# An Antibody Fv and a DUF4760 Domain Protein: A Case Study in Interface Recognition

The target is a DUF4760 domain-containing protein from Actinomycetes; the sequence studied may be a single domain of it. The binder is an antibody Fv, written here as HC (heavy chain) and LC (light chain). All structures and binding effects described are computed estimates, and only experiments could confirm them.

Target sequence: MVLSLYAFIHSRRKDKRDLFLRMHEQLVSPDKQRGRRLIYDMAATGRSVDDLTADEYEAINNALAYLDVLGVYYNNRYIRREDVMEMWALPIVRLMQAARPFLEHRDENQGTPVWPRLRNLAEDAQRYLRHNDIPVRPVTSLRGPSNP

Starting binder, the first reference: VH: DVQLQESGPSLVKPSQTLSLTCSVTGDSVSKGKWSWIRKFPGNRLEYMGYVNKSGNAHYNPSLKSRISITRDTSKNQYYLDLNSVTTEDTATYYCANHDLDYWGQGTLVTVSA VL: DIVLTQSPATLSVTPGNSVSLSCRASQSVLNSLHWYQQKSHESPRLLIKAASTLESGIPSRFSGSGSGTDFTLSINSVETEDFGMYFCQQDLFEPVTFGGGTKLEIK

The two are predicted to dock like this:
Amino acid sequence: MVLSLYAFIHSRRKDKRDLFLRMHEQLVSPDKQRGRRLIYDMAATGRSVDDLTADEYEAINNALAYLDVLGVYYNNRYIRREDVMEMWALPIVRLMQAARPFLEHRDENQGTPVWPRLRNLAEDAQRYLRHNDIPVRPVTSLRGPSNP
Amino acid sequence: DVQLQESGPSLVKPSQTLSLTCSVTGDSVSKGKWSWIRKFPGNRLEYMGYVNKSGNAHYNPSLKSRISITRDTSKNQYYLDLNSVTTEDTATYYCANHDLDYWGQGTLVTVSA
Amino acid sequence: DIVLTQSPATLSVTPGNSVSLSCRASQSVLNSLHWYQQKSHESPRLLIKAASTLESGIPSRFSGSGSGTDFTLSINSVETEDFGMYFCQQDLFEPVTFGGGTKLEIK
Repeated sequence: MVLSLYAFIHSRRKDKRDLFLRMHEQLVSPDKQRGRRLIYDMAATGRSVDDLTADEYEAINNALAYLDVLGVYYNNRYIRREDVMEMWALPIVRLMQAARPFLEHRDENQGTPVWPRLRNLAEDAQRYLRHNDIPVRPVTSLRGPSNP
Repeated sequence: DVQLQESGPSLVKPSQTLSLTCSVTGDSVSKGKWSWIRKFPGNRLEYMGYVNKSGNAHYNPSLKSRISITRDTSKNQYYLDLNSVTTEDTATYYCANHDLDYWGQGTLVTVSA
Repeated sequence: DIVLTQSPATLSVTPGNSVSLSCRASQSVLNSLHWYQQKSHESPRLLIKAASTLESGIPSRFSGSGSGTDFTLSINSVETEDFGMYFCQQDLFEPVTFGGGTKLEIK
């Protein structure tokens, strides 16, 4: 009984690590990084959502949509919440701030807020940053991208 | 449940140090983060800074290292020191927790010759 | 620093009517925007946390809405006890900043 419980717990921990690694690899893939970079470029330049090409729109949409999937796994504890917060809390908060015009556009088209799990994840990320005394800087200059 | 109470002088002369004490009851100073806020004449609120659970302080840059926030966990108190005050530092000073949902009653400090 | 601009500066209302108070942030603060009431000779009292979450013990006639840069505090059927100052506050960016306030007064 005790050995059976130990084996079960060990298997669950391994599965969570494997899943987190797989999701992280997708998050940092070239197409997801491009989508996030476009979001930051829009914020820095004031470029309108209406001026995006179809490819640019899709890249932004895919980057945000995958973060919403991360929110699902986070909420259900399929992955360790601490790992998500340690690596992604600051990027998520900065990204949500920078993506405001795109999010407003999507919300208006749908008639309801899009990506509710990403929004919940961002709220937890904000609390995490406050509790850990991690400052968030305003989006006023994008000289060189240091954001994931 | 948590109560905060400011104490200290109500009159301070220019160039002196303004020193205030916040006494906390209903919670341990060592287990929380604790803030100072002031309200100027004309209803302008300014967040001054806080001390965290490790005893490290974080300050509003506008106070340009004139400020010190410290604590004494054995007395369950934390403190504000504001150096080199001028008449522009005349305000009602509040202590509060970091989330700003528990506030002291406030103490008016007048800086006048 | 993030500037929070509240409007109007003064709002005169007859008890029983409803009002809306505006707070506009100089950059998006997501939902990290909070509303306080301060009556004469009292400390600020938290009304609304995180743009729209009503604090325990606050009457349901108060509500908050908005996100990003544009936020609204609504008071449905104003009561005489509601007159006083109202402040918004953001804590996404350091330093924490407050709005200039809206005075709610009897018409």

Residues are numbered sequentially along each chain, not by an antibody scheme. The site on the target joins a helical face, including M96, Q97, E123, Q126, R130 and H131, to a loop running from D133 through P135, V136, R137 and P138. In the starting model, HC K33, Y50, N52 and H58 gathered around the target's D133. On the light chain, L30 and L92 lay against the helices, D91 paired with R130, and F93 and E94 met the loop. Each round applied one or more changes to the reference, meaning the best design so far, and a variant replaced the reference only if it was predicted to bind better.

Round 1. The change was LC F93D, in CDR-L3. The grip of the F93D variant on the target was predicted to loosen greatly, and the reference stayed as it was. F93 had packed against the target's Q97, V136, R137 and P138, a surface with a marked apolar share. The model found no dependable placement for the aspartate. A likely reason is that a small, charged side chain is a poor partner for V136 and P138, and the nearby positive charge of R137 did not rescue it.

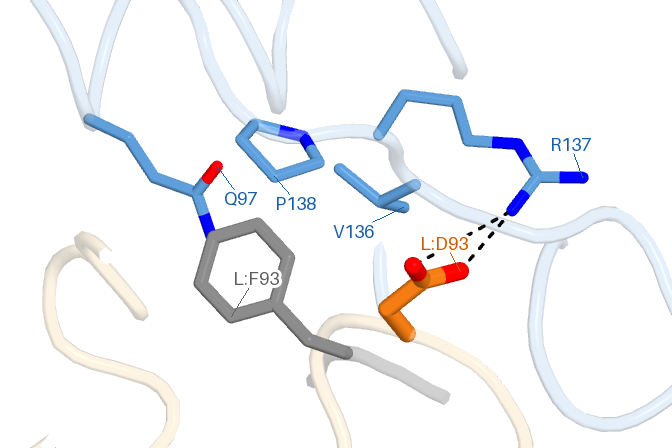
LC F93D near the target's Q97, V136, R137 and P138, with the old side chain in gray, the new one in orange and the target's residues in blue. The close-ups each come from a single predicted structure, whose polar contacts are dashed; a bond that most other predictions lack is treated as absent in the text.

Round 2. Two light-chain changes were made together, L30W in CDR-L1 and F93W in CDR-L3. The L30W + F93W variant showed far poorer predicted binding, and neither change was kept. L30 had packed on the target's M96, Q97 and Q126, while F93 had covered Q97, V136, R137 and P138. Neither tryptophan could be placed reliably. Both replacements stay largely apolar but are much bulkier, so crowding is a plausible cause. The round cannot say which of the two did the harm.

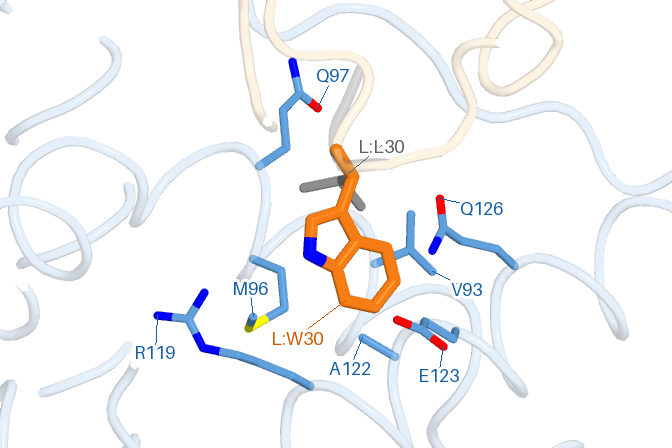
LC L30W, laid onto the earlier design's pose, near the target's V93, M96, Q97, R119, A122, E123 and Q126.

Round 3. The change was HC N52H, in CDR-H2. When N52H was modeled, the complex with the target was strongly destabilized, and N52 was retained. The asparagine had both hydrogen-bonded to the target's D133 and packed against it; the histidine had no trustworthy position from which to do either. Histidine can also form hydrogen bonds, so the contacts show what was lost without explaining why.

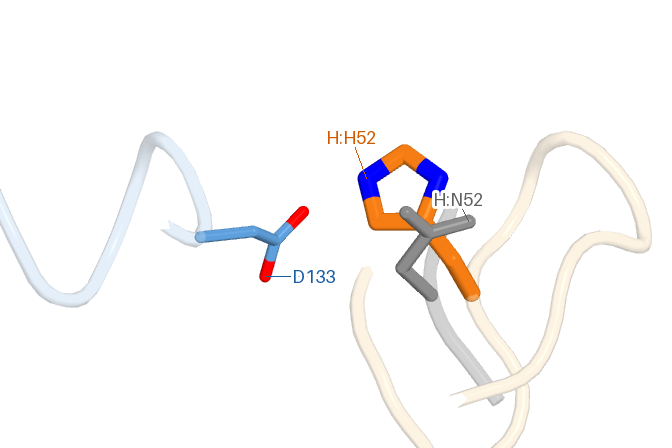
HC N52H, laid onto the earlier design's pose, near the target's D133.

Round 4. The change was HC H98F, in CDR-H3. Relative to the reference, H98F strengthened the predicted association with the target, and F98 was carried forward in the new reference. H98 had made only marginal contact with the target's R130, whereas F98 packed against it. The gain probably reflects the broader apolar surface of phenylalanine, which can lie against the long side chain of an arginine.

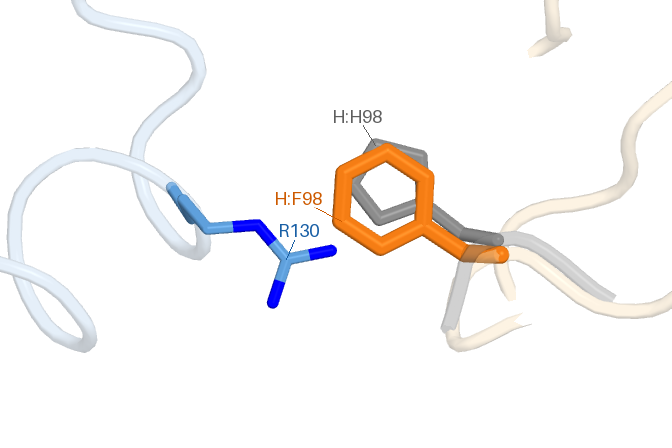
HC H98F near the target's R130.

Round 5. Two changes were paired, HC F98Q in CDR-H3 and LC S32N in CDR-L1. All told, the F98Q + S32N variant was predicted to bind the target far more weakly, and the reference kept F98 and S32. F98 had packed on the target's R130, and S32 had hydrogen-bonded to Q126. Neither new side chain settled into a credible position. Glutamine gives up the aromatic ring, and asparagine is larger than serine; either could have contributed, and the pair leaves their shares unresolved.

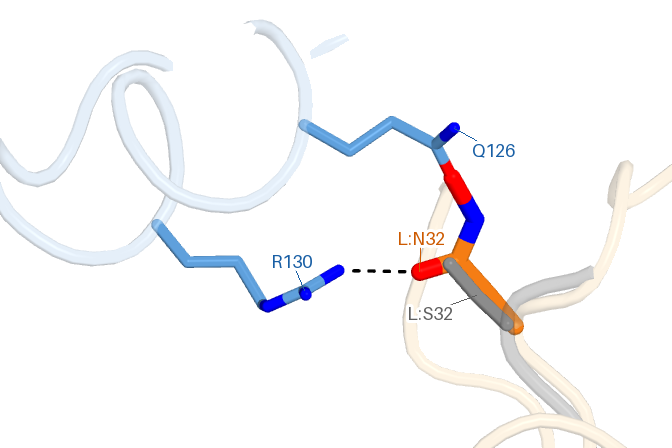
LC S32N near the target's Q126 and R130.

Round 6. The changes were HC K33Y in CDR-H1 and LC L30F in CDR-L1. For the K33Y + L30F variant, we'd expect binding to be much weaker than the reference's, so both original residues remained. K33 had formed a salt bridge with the target's D133, hydrogen-bonded to the backbone of R130 and H131, and packed on H131. L30 had packed on M96, Q97 and Q126. Neither replacement could be positioned with any assurance. Tyrosine lacks the positive charge that answered D133, a likely part of the problem, though the effect of L30F cannot be separated from it.

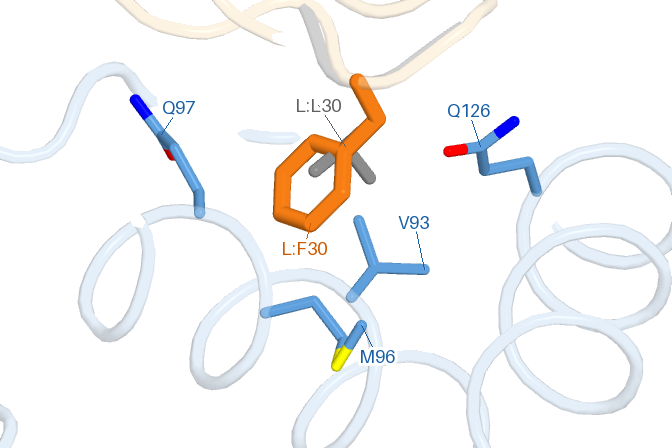
LC L30F, laid onto the earlier design's pose, near the target's V93, M96, Q97 and Q126.

Round 7. The change was LC F93V, in CDR-L3. The grip of the F93V variant on the target was predicted to tighten, and V93 entered the reference. The valine still packed on the target's V136, R137 and P138, giving up only the phenylalanine's contact with Q97. That contact was taken over by the neighboring LC L92, while the backbone of LC E94 formed a hydrogen bond with the backbone of V136. The smaller apolar side chain may have let the rest of the loop sit closer to the target.

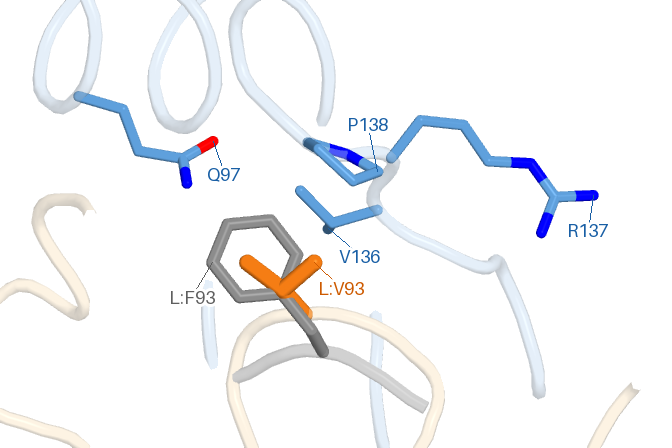
LC F93V near the target's Q97, V136, R137 and P138.

Round 8. Two light-chain leucines were shortened together, L30V in CDR-L1 and L92V in CDR-L3. The L30V + L92V variant showed far poorer predicted binding, and both leucines stayed. L30 had packed on the target's M96, Q97 and Q126, and L92 on the target's V93, Q97 and Q126. The model gave neither valine a firm location. Valine is as apolar as the site would seem to ask, so the likelier fault is its shorter reach. Which position mattered more is unknown.

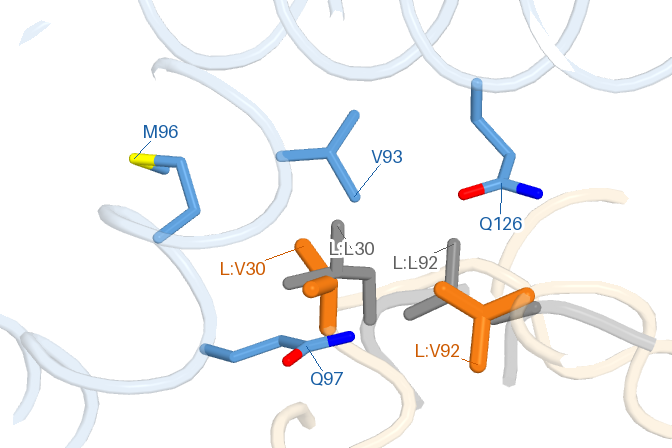
LC L30V and L92V near the target's V93, M96, Q97 and Q126.

Round 9. The change was HC D99N, in CDR-H3. When D99N was modeled, the predicted stability of the complex was essentially unaffected, and D99 stayed in the reference. The aspartate had formed a salt bridge with the target's R130; the asparagine, similar in size but neutral, met the same arginine through a hydrogen bond. That substitute contact seems to have made up for the lost charge.

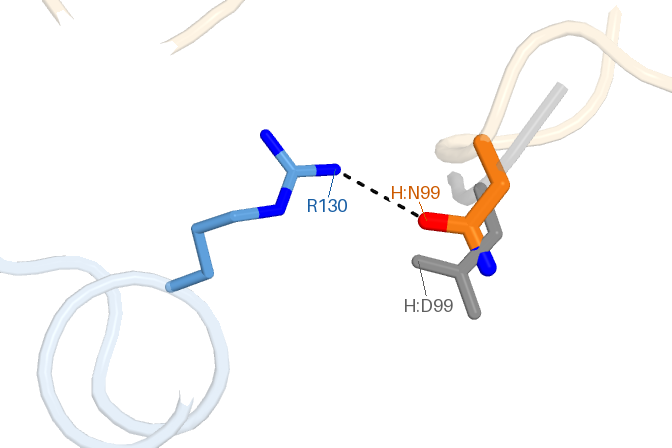
HC D99N near the target's R130.

Round 10. The change was LC N31W, in CDR-L1. Relative to the reference, N31W weakened the predicted association with the target, and N31 was kept. In the reference, N31 only grazed the target's E123 and Q126. The tryptophan packed on M96, R119 and E123, and LC T69 gained a hydrogen bond to R100. The variant thus touched more of the target and still fared worse. The contacts do not account for this, although fitting so large a side chain may carry a cost they do not show.

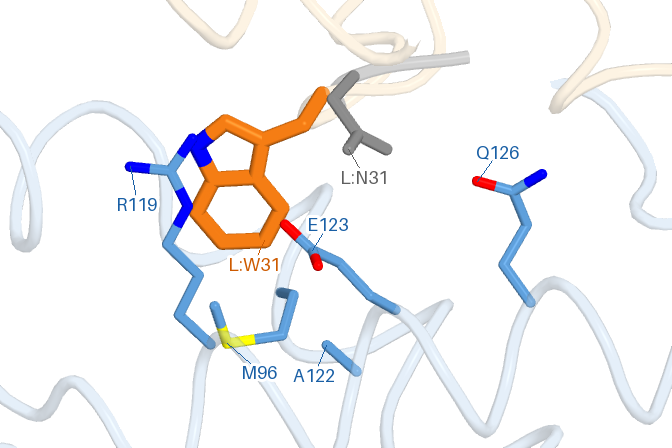
LC N31W near the target's M96, R119, A122, E123 and Q126.

Round 11. The changes were HC F98W in CDR-H3 and LC D91R in CDR-L3. All told, the F98W + D91R variant was predicted to bind the target far more weakly, and neither change was adopted. Both original residues had met the target's R130: F98 by packing, and D91 by packing, a salt bridge and a hydrogen bond from its backbone. Neither replacement found a convincing place. D91R sets a positive charge where a negative one had faced R130, so repulsion is a reasonable suspect, but the part played by the larger ring of F98W is unresolved.

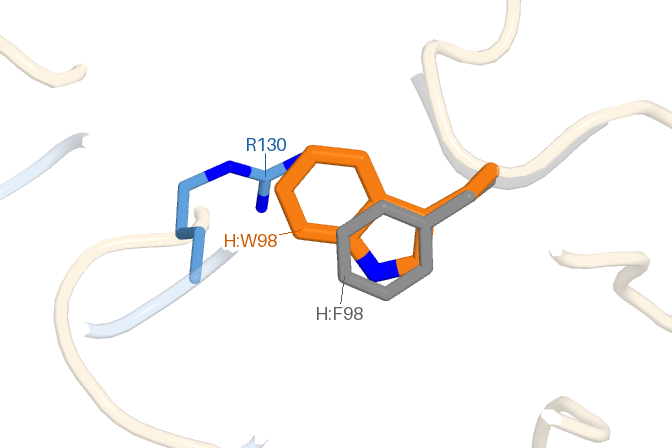
HC F98W, laid onto the earlier design's pose, near the target's R130.

Round 12. The change was HC N52R, in CDR-H2. For the N52R variant, we'd expect binding to be about on par with the reference's, and N52 remained. The hydrogen bond from N52 to the target's D133 gave way to a salt bridge from R52, which also kept the packing on D133. Meanwhile, HC H58 lost its own packing on that residue. The added charge complement was perhaps offset by the neighbor's loss.

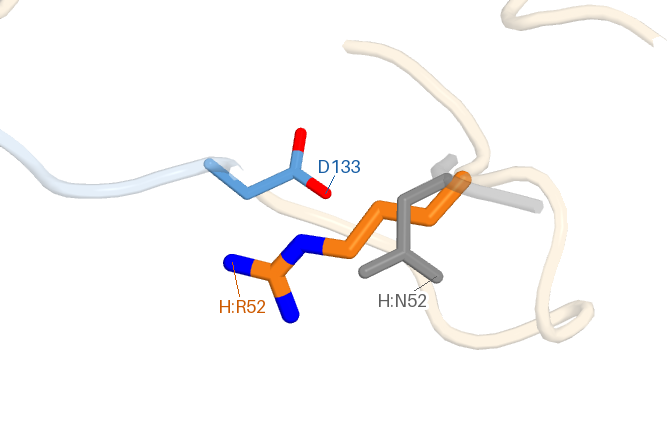
HC N52R near the target's D133.

Round 13. The change was HC K33R, in CDR-H1. The grip of the K33R variant on the target was predicted to loosen, and K33 was retained. The arginine kept the salt bridge with the target's D133 and the hydrogen bond to the backbone of R130, but not the one to the backbone of H131. HC N52 and H58 also stopped packing on D133. Positive charge alone was evidently not enough; the bulkier end of arginine may have disturbed a shared pocket.

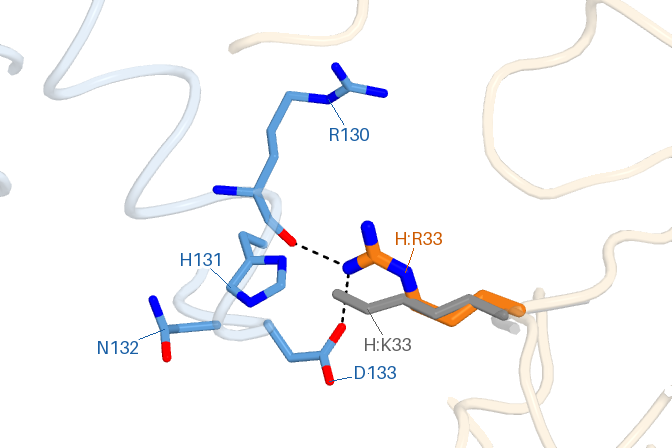
HC K33R near the target's R130, H131, N132 and D133.

Round 14. Two heavy-chain changes were combined, K33Q in CDR-H1 and Y50K in CDR-H2. The K33Q + Y50K variant showed poorer predicted binding, and the reference was unchanged. Q33 made only slight contact with the target's R130, H131 and D133, losing the salt bridge and backbone hydrogen bonds of K33. K50 formed a salt bridge with D133 in place of the hydrogen bond and packing of Y50. HC F98 gained packing on H131, while HC N52 lost its packing on D133. Moving the positive charge from position 33 to position 50 apparently did not restore what the original pair had supplied.

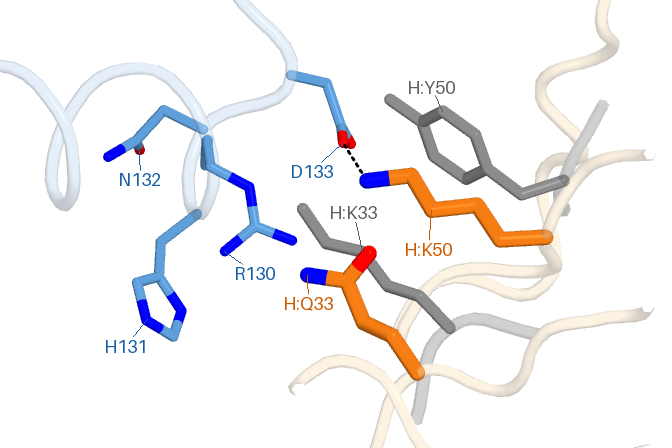
HC K33Q and Y50K near the target's R130, H131, N132 and D133.

Round 15. The change was HC K33S, in CDR-H1. When K33S was modeled, the complex with the target was strongly destabilized, and the lysine stayed. K33 had joined a salt bridge with the target's D133 to hydrogen bonds with the backbone of R130 and H131. The serine could not be located with any certainty. Being short and uncharged, it probably cannot replace either the reach or the charge of lysine.

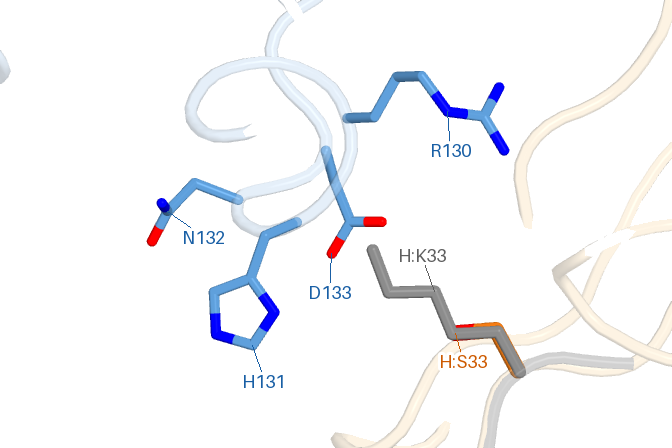
HC K33S, laid onto the earlier design's pose, near the target's R130, H131, N132 and D133.

Round 16. The changes were HC K53R in CDR-H2 and LC E94S in CDR-L3. Relative to the reference, K53R + E94S strengthened the predicted association with the target, and both were carried forward. K53 had held no lasting contact with the target; R53 hydrogen-bonded to H131. S94 preserved what E94 had done, packing on P135 and pairing backbone to backbone with V136. The new hydrogen bond may have helped, but the two changes were never tested apart, so the gain belongs to the pair.

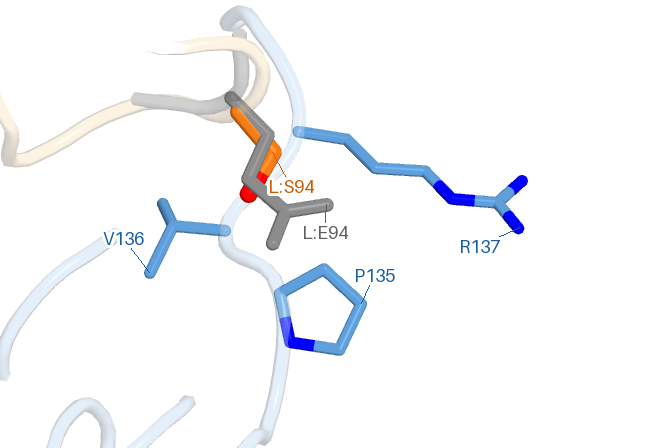
LC E94S near the target's P135, V136 and R137.

Round 17. The change was HC H58F, in CDR-H2. All told, the H58F variant was predicted to bind the target about as strongly as the reference, and H58 stayed. Histidine and phenylalanine alike packed on the target's D133. Elsewhere, LC N31 gained a hydrogen bond to E123 and LC S94 lost its packing on P135. These small shifts may have cancelled out.

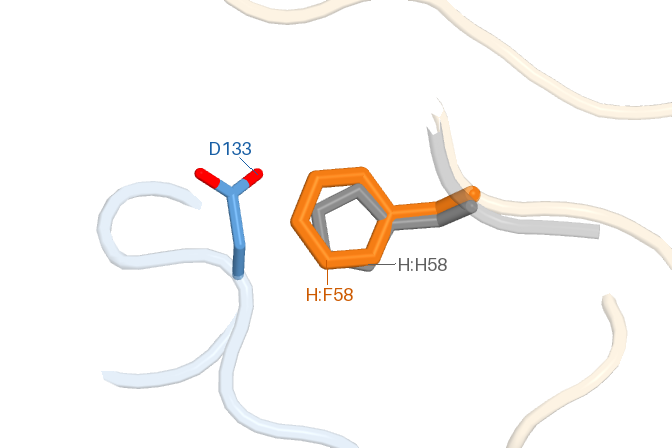
HC H58F near the target's D133.

The best design overall was therefore the reference set in round 16, which carries HC K53R and H98F with LC F93V and E94S. It was predicted to bind far better than the starting Fv.

Final binder: VH: DVQLQESGPSLVKPSQTLSLTCSVTGDSVSKGKWSWIRKFPGNRLEYMGYVNRSGNAHYNPSLKSRISITRDTSKNQYYLDLNSVTTEDTATYYCANFDLDYWGQGTLVTVSA VL: DIVLTQSPATLSVTPGNSVSLSCRASQSVLNSLHWYQQKSHESPRLLIKAASTLESGIPSRFSGSGSGTDFTLSINSVETEDFGMYFCQQDLVSPVTFGGGTKLEIK

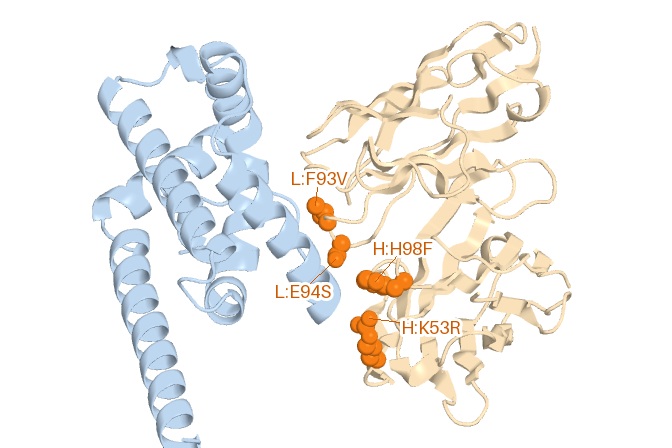
The whole final complex, with the target in pale blue, the binder in pale orange and the side chains that differ from the start as orange spheres.

What this target wants from a binder can be read as three linked demands. The first centers on D133 and the end of the neighboring helix. The predictions favor lysine at HC 33, where its charge meets D133 and its side chain reaches the backbone of R130 and H131. Arginine and serine each did worse alone, and tyrosine and glutamine did worse in combinations. Around it, HC N52 could become arginine at no predicted cost but not histidine, and H58 tolerated phenylalanine. Y50 was tested only alongside a change at K33, so its own weight is uncertain.

The second demand is a mixed setting for R130. An aromatic phenylalanine at HC 98 was favored over histidine; glutamine and tryptophan there failed only in company with other changes. Acidic D91 on the light chain and D99 on the heavy chain complement the arginine's charge, although asparagine served about as well at HC 99. Reversing the charge at LC 91 looks unwise, with the caution that it was tried only in a pair.

The third demand is a close apolar fit along the helices and the loop. The predictions favor leucine at LC 30 and LC 92, since larger or shorter apolar replacements at 30, and a shorter one at 92, appeared only in variants that fared far worse, always in pairs. At LC 93, compact valine was favored over phenylalanine, and a charged aspartate is best avoided. Tryptophan at LC 31 added contacts without benefit, a reminder that more contact is not always better binding. Serine at LC 94 and arginine at HC 53 are favored together, their separate contributions still open.